Engineer: The target is a bacterial DUF1330 domain-containing protein: MAAYLLGQVNIKDPTLWQQYVKAVGESLTPYKAKVLLRGQWHKQLVGSSQFEQSVVIEFGSGEQLESWFHSPTYQSLVPLRDKAAEVHISSYSN

The starting nanobody, numbered sequentially like the target, is: QVQLQESGGGLVQPGGSLRLSCAASGLTARYYLMSWYRQAPGKERELVATTFSVLPSTQYADSVKGRFTISRDNAKNTVSLQMNSLKPEDTAVYYCNLAATSKRGLSEYWGQGTQVTVSS

Co-folded model of the target and the binder:
Amino acid sequence: MAAYLLGQVNIKDPTLWQQYVKAVGESLTPYKAKVLLRGQWHKQLVGSSQFEQSVVIEFGSGEQLESWFHSPTYQSLVPLRDKAAEVHISSYSN
Amino acid sequence: QVQLQESGGGLVQPGGSLRLSCAASGLTARYYLMSWYRQAPGKERELVATTFSVLPSTQYADSVKGRFTISRDNAKNTVSLQMNSLKPEDTAVYYCNLAATSKRGLSEYWGQGTQVTVSS
């Protein structure tokens, strides 16, 4: 039922990234989404990774996650996101 | 091809005002970011103000907050920067920037720049 967004991030411009994170936080409120984790890379235990940060956001459903992602509000932030960082974003269901 | 045309720069005394304008042509993206940057001699280019194509919010550098106002006319694809209470440290070349993301990734466009000089 719940859905999860995994973001993997390499920051290019910390100032723009901070602006993006703030605006994303505001955009999540109507969807009652929760940021479960915002973690800094610590250590590679198995495999390889090229990302310095990971973010996990919980949504009540996959439909809610997709509605938010495709919303005019979030989509307006996409150019800011792409100027600020290299990101990979995927979704998972429980 | 997106093209940006700035106007409105000039010489003004401290405490004065100027209004910069940036007109975008060739724009087809629904979602985009328009910003003003400035670069003073010997300094790195810095972000001054940002507005979004759909999202109603605006963002400002701390150094201009309360003095500068960015506004957008969607019908004309024009962005303006009202600069009040100008100081000598606001002297710079001001650049209009547009960023849009498509299926092919981020595209960025820059104007030619317009000189703003604040001097007694």
């Amino acid at each position: 039922m719940a859905a999860y967004l995994l973001g993997q991030v390499n920051i290019k411009d910390p100032t723009l990234w901070q602006q993006y994170v703030k605006a994303v936080g505001e955009s999540l409120t109507p969807y009652k989404a929760k940021v479960l984790l915002r973690g800094q890379w610590h250590k590679q235990l198995v495999g390889s990774s090229q990302f310095e940060q990971s973010v996990v956001i919980e949504f009540g459903s996959g439909e809610q996650l997709e509605s938010w992602f495709h919303s005019p509000t979030y989509q307006s932030l996409v150019p800011l996101r792409d100027k600020a960082a290299e990101v990979h974003i995927s979704s998972y269901s429980n | 091809q997106v093209q940006l045309q700035e106007s409105g720069g000039g010489l003004v005394q401290p405490g004065g005002s100027l209004r910069l304008s940036c007109a975008a042509s060739g724009l087809t993206a629904r979602y985009y970011l328009m910003s003003w940057y400035r670069q003073a001699p010997g300094k790195e280019r810095e972000l001054v103000a940002t507005t979004f194509s759909v999202l109603p919010s605006t963002q400002y550098a701390d150094s201009v907050k309360g003095r500068f106002t960015i506004s957008r006319d969607n019908a004309k694809n024009t962005v303006s920067l009202q600069m009040n209470s100008l100081k000598p440290e606001d002297t710079a070349v001001y650049y209009c920037n547009l960023a849009a993301t498509s299926k092919r990734g981020l595209s960025e466009y820059w104007g030619q720049g317009t000189q703003v000089t604040v001097s007694s």

Analyst: All structures and binding outcomes here are computed predictions, not measurements.

Engineer: What does E108S do in the binder's CDR3?

Analyst: It underperforms the start badly in silico. E108 forms a salt bridge with target K83, and the serine variant has no reliable pose. A short, neutral side chain probably cannot replace that charge pairing.

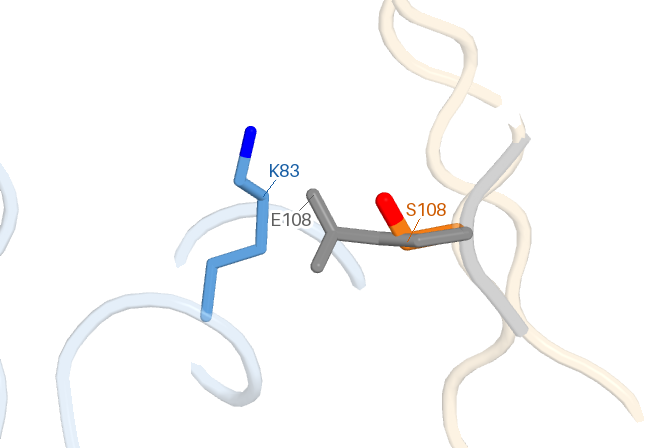
E108S overlaid on the earlier pose near target K83, with the old side chain gray, the new one orange and the target blue. Only one of the repeated predictions is pictured each time, with dashes for its possible hydrogen bonds; a bond that most other predictions lack is treated as absent in the text.

Engineer: And F52Y, in CDR2?

Analyst: It is inferior to the start by the score. F52 rests against target S76, L77 and L80. The tyrosine variant cannot be placed confidently, but its hydroxyl may suit those leucines poorly.

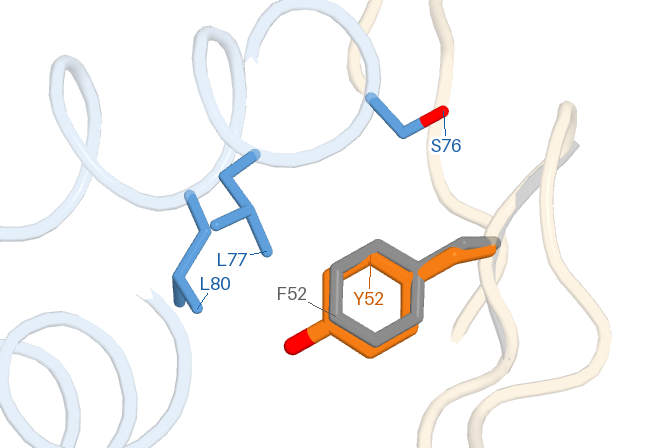
F52Y overlaid on the earlier pose, with target S76, L77 and L80.

Engineer: What about R30Y with Y31K, in CDR1?

Analyst: By the model, this variant is less likely to bind than the start. R30 only grazes target P72, while Y31 lies across P72, Q75 and S76. Losing that ring may matter, but the new pose is uncertain and neither substitution is isolated.

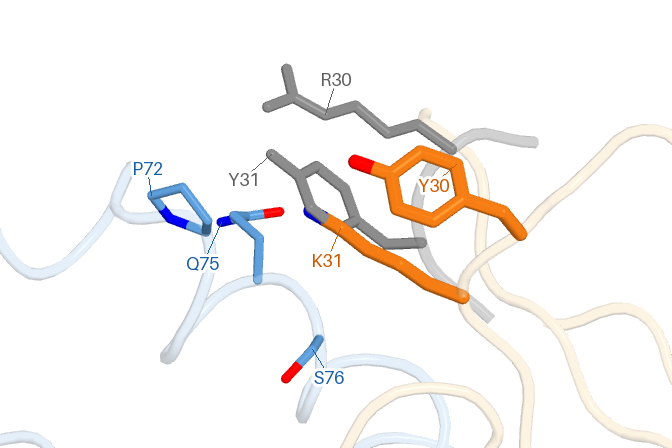
R30Y and Y31K with target P72, Q75 and S76.

Engineer: How does L33V fare, also in CDR1?

Analyst: It far outperforms the start in silico and becomes the best design so far. Leucine contacts target L80, whereas valine meets both P79 and L80. Binder L47 also gains contact with target Q19, binder T50 hydrogen-bonds to that glutamine, and binder F52 reaches target A23. The smaller side chain may let the whole face settle closer.

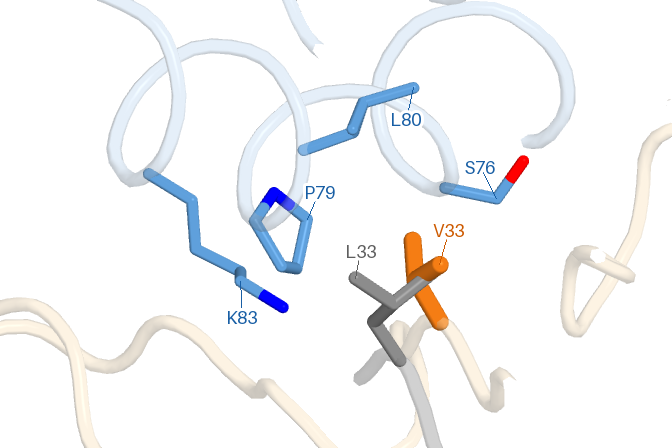
L33V with target S76, P79, L80 and K83.

Engineer: On that design, what about Y31R plus T101V in CDR3?

Analyst: The pair is far inferior by the score. Beforehand, Y31 covers target P72, Q75 and S76, and T101 sits against target V78 and P79. Afterward there is no dependable pose to show which substitution matters.

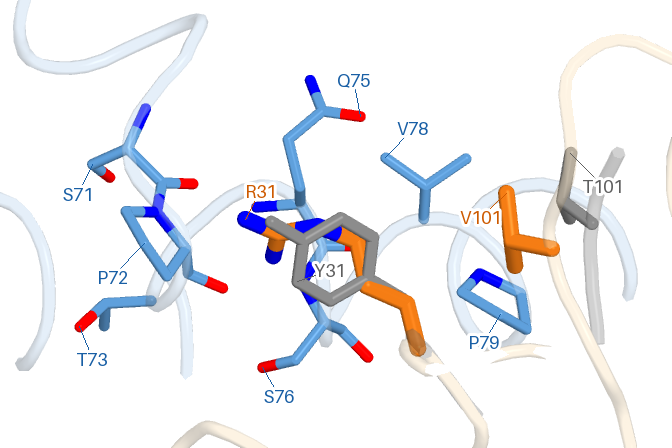
Y31R and T101V overlaid on the earlier pose, with target P72, Q75, S76, V78 and P79.

Engineer: And R30N with L55I in CDR2?

Analyst: This variant is much less likely to bind, by the model. Position 30 loses its faint touch on target P72. L55 contacts target A23, T73 and L77, and has a backbone hydrogen bond to S76; isoleucine merely rests against T73 and S76. Binder L47, F52 and V54 lose contacts too. Branching nearer the backbone may disturb the loop, though R30N could contribute.

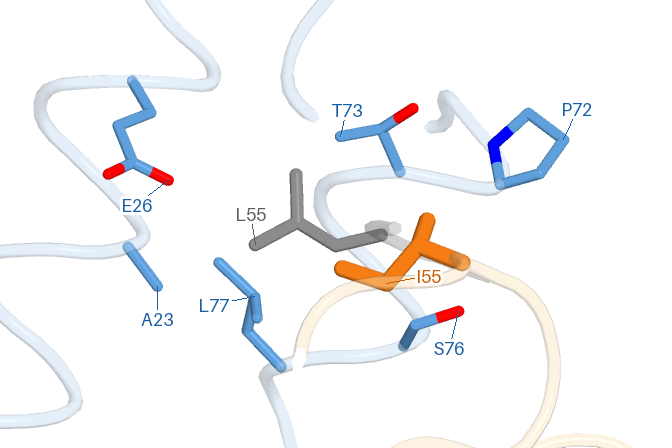
L55I with target A23, T73, S76 and L77.

Engineer: What does Y31R do alone?

Analyst: It underperforms the best design so far in silico. Arginine meets target P72, Q75 and S76 just as tyrosine does, so the contacts don't explain the drop. The larger drop alongside T101V suggests that substitution adds harm.

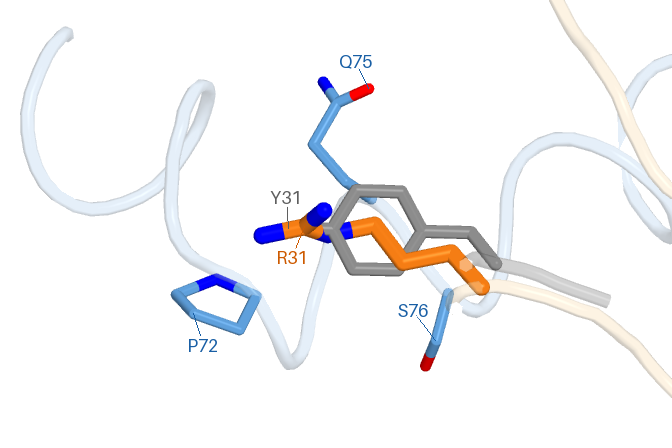
Y31R with target P72, Q75 and S76.

Engineer: How about V54A in CDR2 with A100V in CDR3?

Analyst: The pair is superior by the score, and both carry forward. At 54, alanine keeps target P72 but gives up T73 and S76. Position 100 only brushes target P79 either way. These contacts don't account for the gain, and neither substitution can be credited alone.

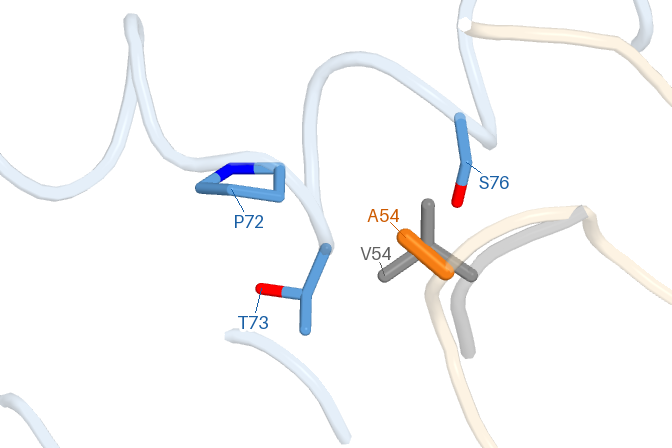
V54A with target P72, T73 and S76.

Engineer: And T58S, in CDR2?

Analyst: It is about level by the score and is not kept. Neither side chain contacts the target consistently, which may be why the methyl group matters little.

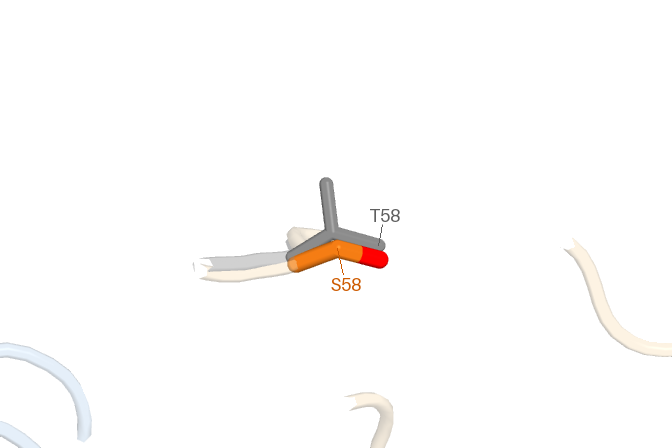
T58S, with no target residue near enough to draw.

Engineer: What happens with A99H, in CDR3?

Analyst: The model rates it far less likely to bind. Alanine contacts target K83, and histidine adds P79. However, hydrogen bonds vanish from binder Y37 and N97 to target K83, and from binder T101 to target D82. The rigid, polar ring may disrupt its neighbours.

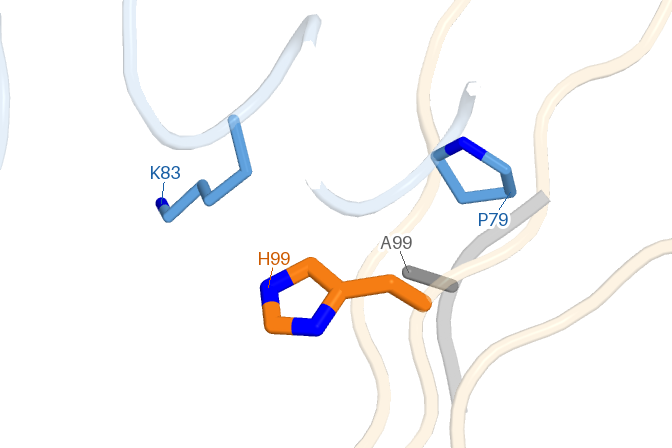
A99H with target P79 and K83.

Engineer: And A99L?

Analyst: It outperforms the best design so far in silico and takes its place. Leucine also adds target P79 to K83, and binder Q59 gains a hydrogen bond to target Q19. Binder V33 loses target L80, Q59 loses target K22, and Y37 loses its bond to target K83. Since histidine reaches the same residues, leucine's advantage may be a flexible, nonpolar fit against the proline ring and lysine's carbon chain.

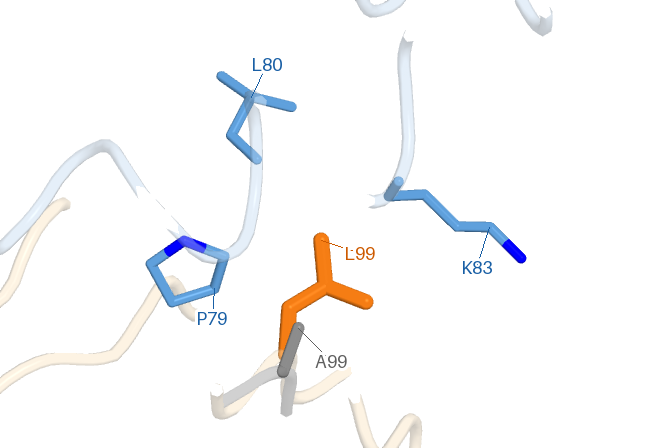
A99L with target P79, L80 and K83.

Engineer: Back in CDR1, what does Y31N do?

Analyst: It performs about equally in silico, so tyrosine stays. Asparagine keeps target Q75 and S76 but loses P72. The ring therefore seems dispensable, and the trouble with arginine, and perhaps lysine, may be length or positive charge.

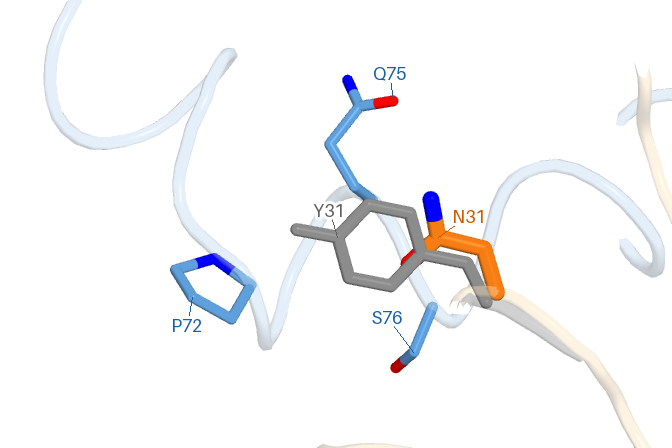
Y31N with target P72, Q75 and S76.

Engineer: What about V100I, in CDR3?

Analyst: It is about as likely to bind, by the model, and valine stays. Both only skim target P79, so the extra carbon probably has little to engage.

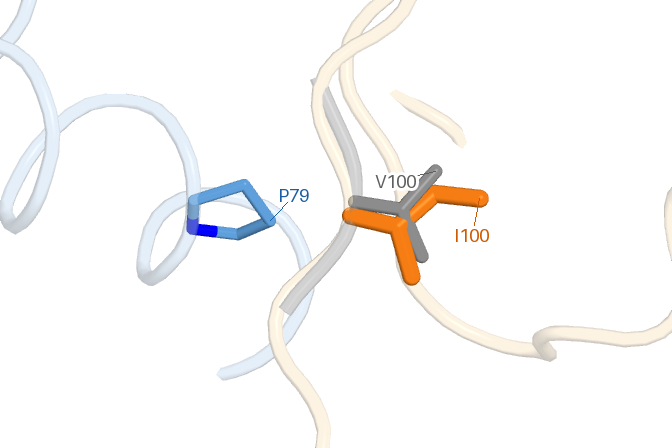
V100I with target P79.

Engineer: How does F52M fare, in CDR2?

Analyst: By the score, it is inferior. Phenylalanine spans target A23, L77 and L80, while methionine holds only L77. Binder L55 also loses target S27 and T73, along with its backbone hydrogen bond to S76. The ring may support its loop as well as covering a nonpolar patch.

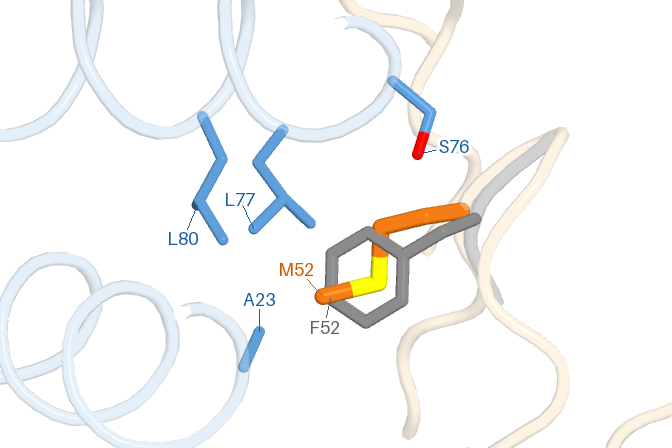
F52M with target A23, S76, L77 and L80.

Engineer: And L106E with E108W, both in CDR3?

Analyst: They underperform by a wide margin in silico. L106 lies against target P79 and K83, while glutamate there finds no lasting contact. W108 touches target L16 and K83 but cannot form the salt bridge. Contacts shift elsewhere too: binder L47 gains target T15, for example, while binder F52 loses target L80. The missing charge pair is a plausible cause, as with E108S, but L106E may share the blame.

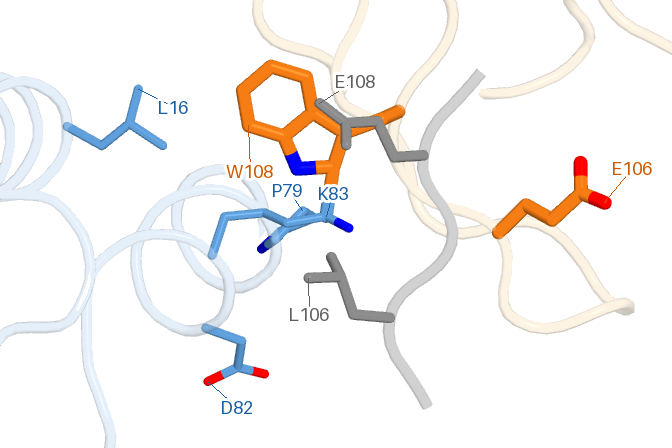
L106E and E108W with target L16, P79, D82 and K83.

Engineer: What does S53N do, in CDR2?

Analyst: It makes binding much less likely, by the model. Serine hardly reaches target S76, and the asparagine variant has no trustworthy pose. The contacts leave so large a drop unexplained.

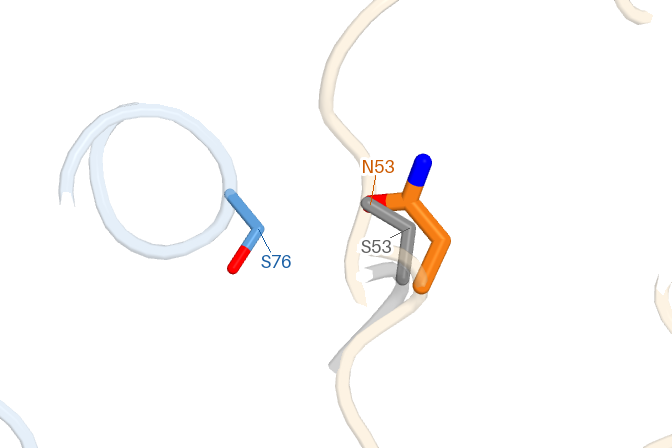
S53N overlaid on the earlier pose, with target S76.

Engineer: And F52L, next to it?

Analyst: It is far inferior by the score. Leucine keeps target L77 but loses A23 and L80, and binder L47, A54 and L55 lose target Q19, P72 and S27, respectively. As with methionine, being nonpolar seems insufficient without the broad, flat ring.

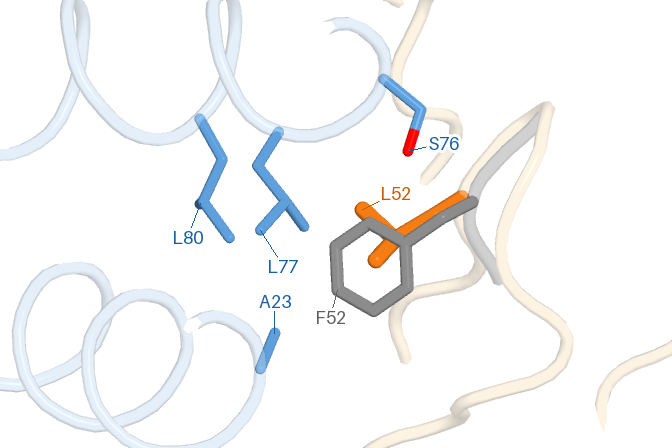
F52L with target A23, S76, L77 and L80.

Engineer: What about S53Y in CDR2 with L106V in CDR3?

Analyst: That variant underperforms in silico. Position 53 still only grazes target S76, and V106 adds target D82 to P79 and K83. The backbone hydrogen bond to S76 moves from binder L55 to A54, and binder T101 loses target V78 and P79. These shifts may be the cost, but neither substitution is isolated.

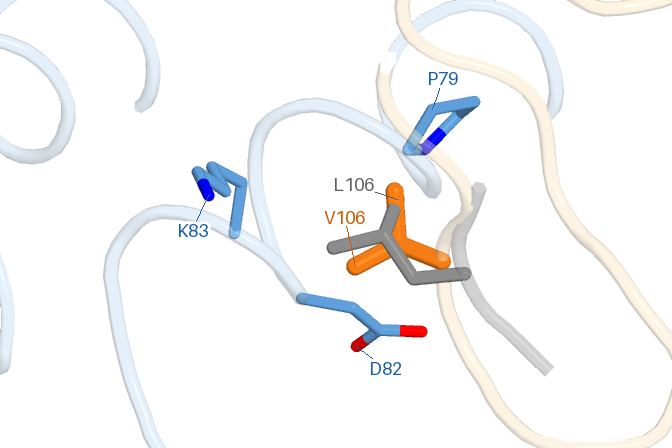
L106V with target P79, D82 and K83.

Engineer: Which design is best overall?

Analyst: The one carrying L33V, V54A, A99L and A100V. It far outperforms the start in silico, with a confidently predicted interface. Its sequence is: QVQLQESGGGLVQPGGSLRLSCAASGLTARYYVMSWYRQAPGKERELVATTFSALPSTQYADSVKGRFTISRDNAKNTVSLQMNSLKPEDTAVYYCNLLVTSKRGLSEYWGQGTQVTVSS

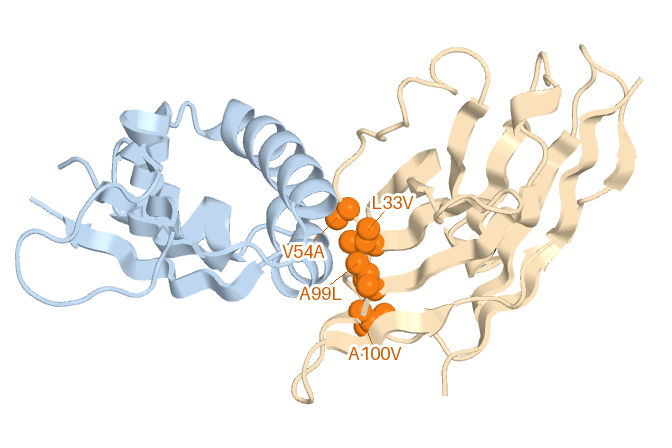
The final complex, with the target pale blue, the binder pale orange and side chains that differ from the start as orange spheres.

Engineer: What does this target want from a binder?

Analyst: The predictions favor well-fitted nonpolar side chains on its helices: phenylalanine at binder 52 over target A23, L77 and L80, leucine at 55 beside it, and a compact valine at 33 against target P79. Leucines at binder 99 and 106 cover target P79 and K83, while glutamate at 108 pairs with that lysine's charge.

Polar groups complete the modelled interface. Binder T50 and Q59 hydrogen-bond to target Q19, and binder S57 to target E26. Binder T101 rests on target V78 and P79, and a neutral tyrosine or asparagine at 31 suits target Q75 and S76.

The predictions disfavor removing the binder's charge at 108, or placing arginine at 31, asparagine at 53, histidine at 99, or tyrosine, methionine or leucine at 52. Conservative substitutions at 58 and 100 make little predicted difference.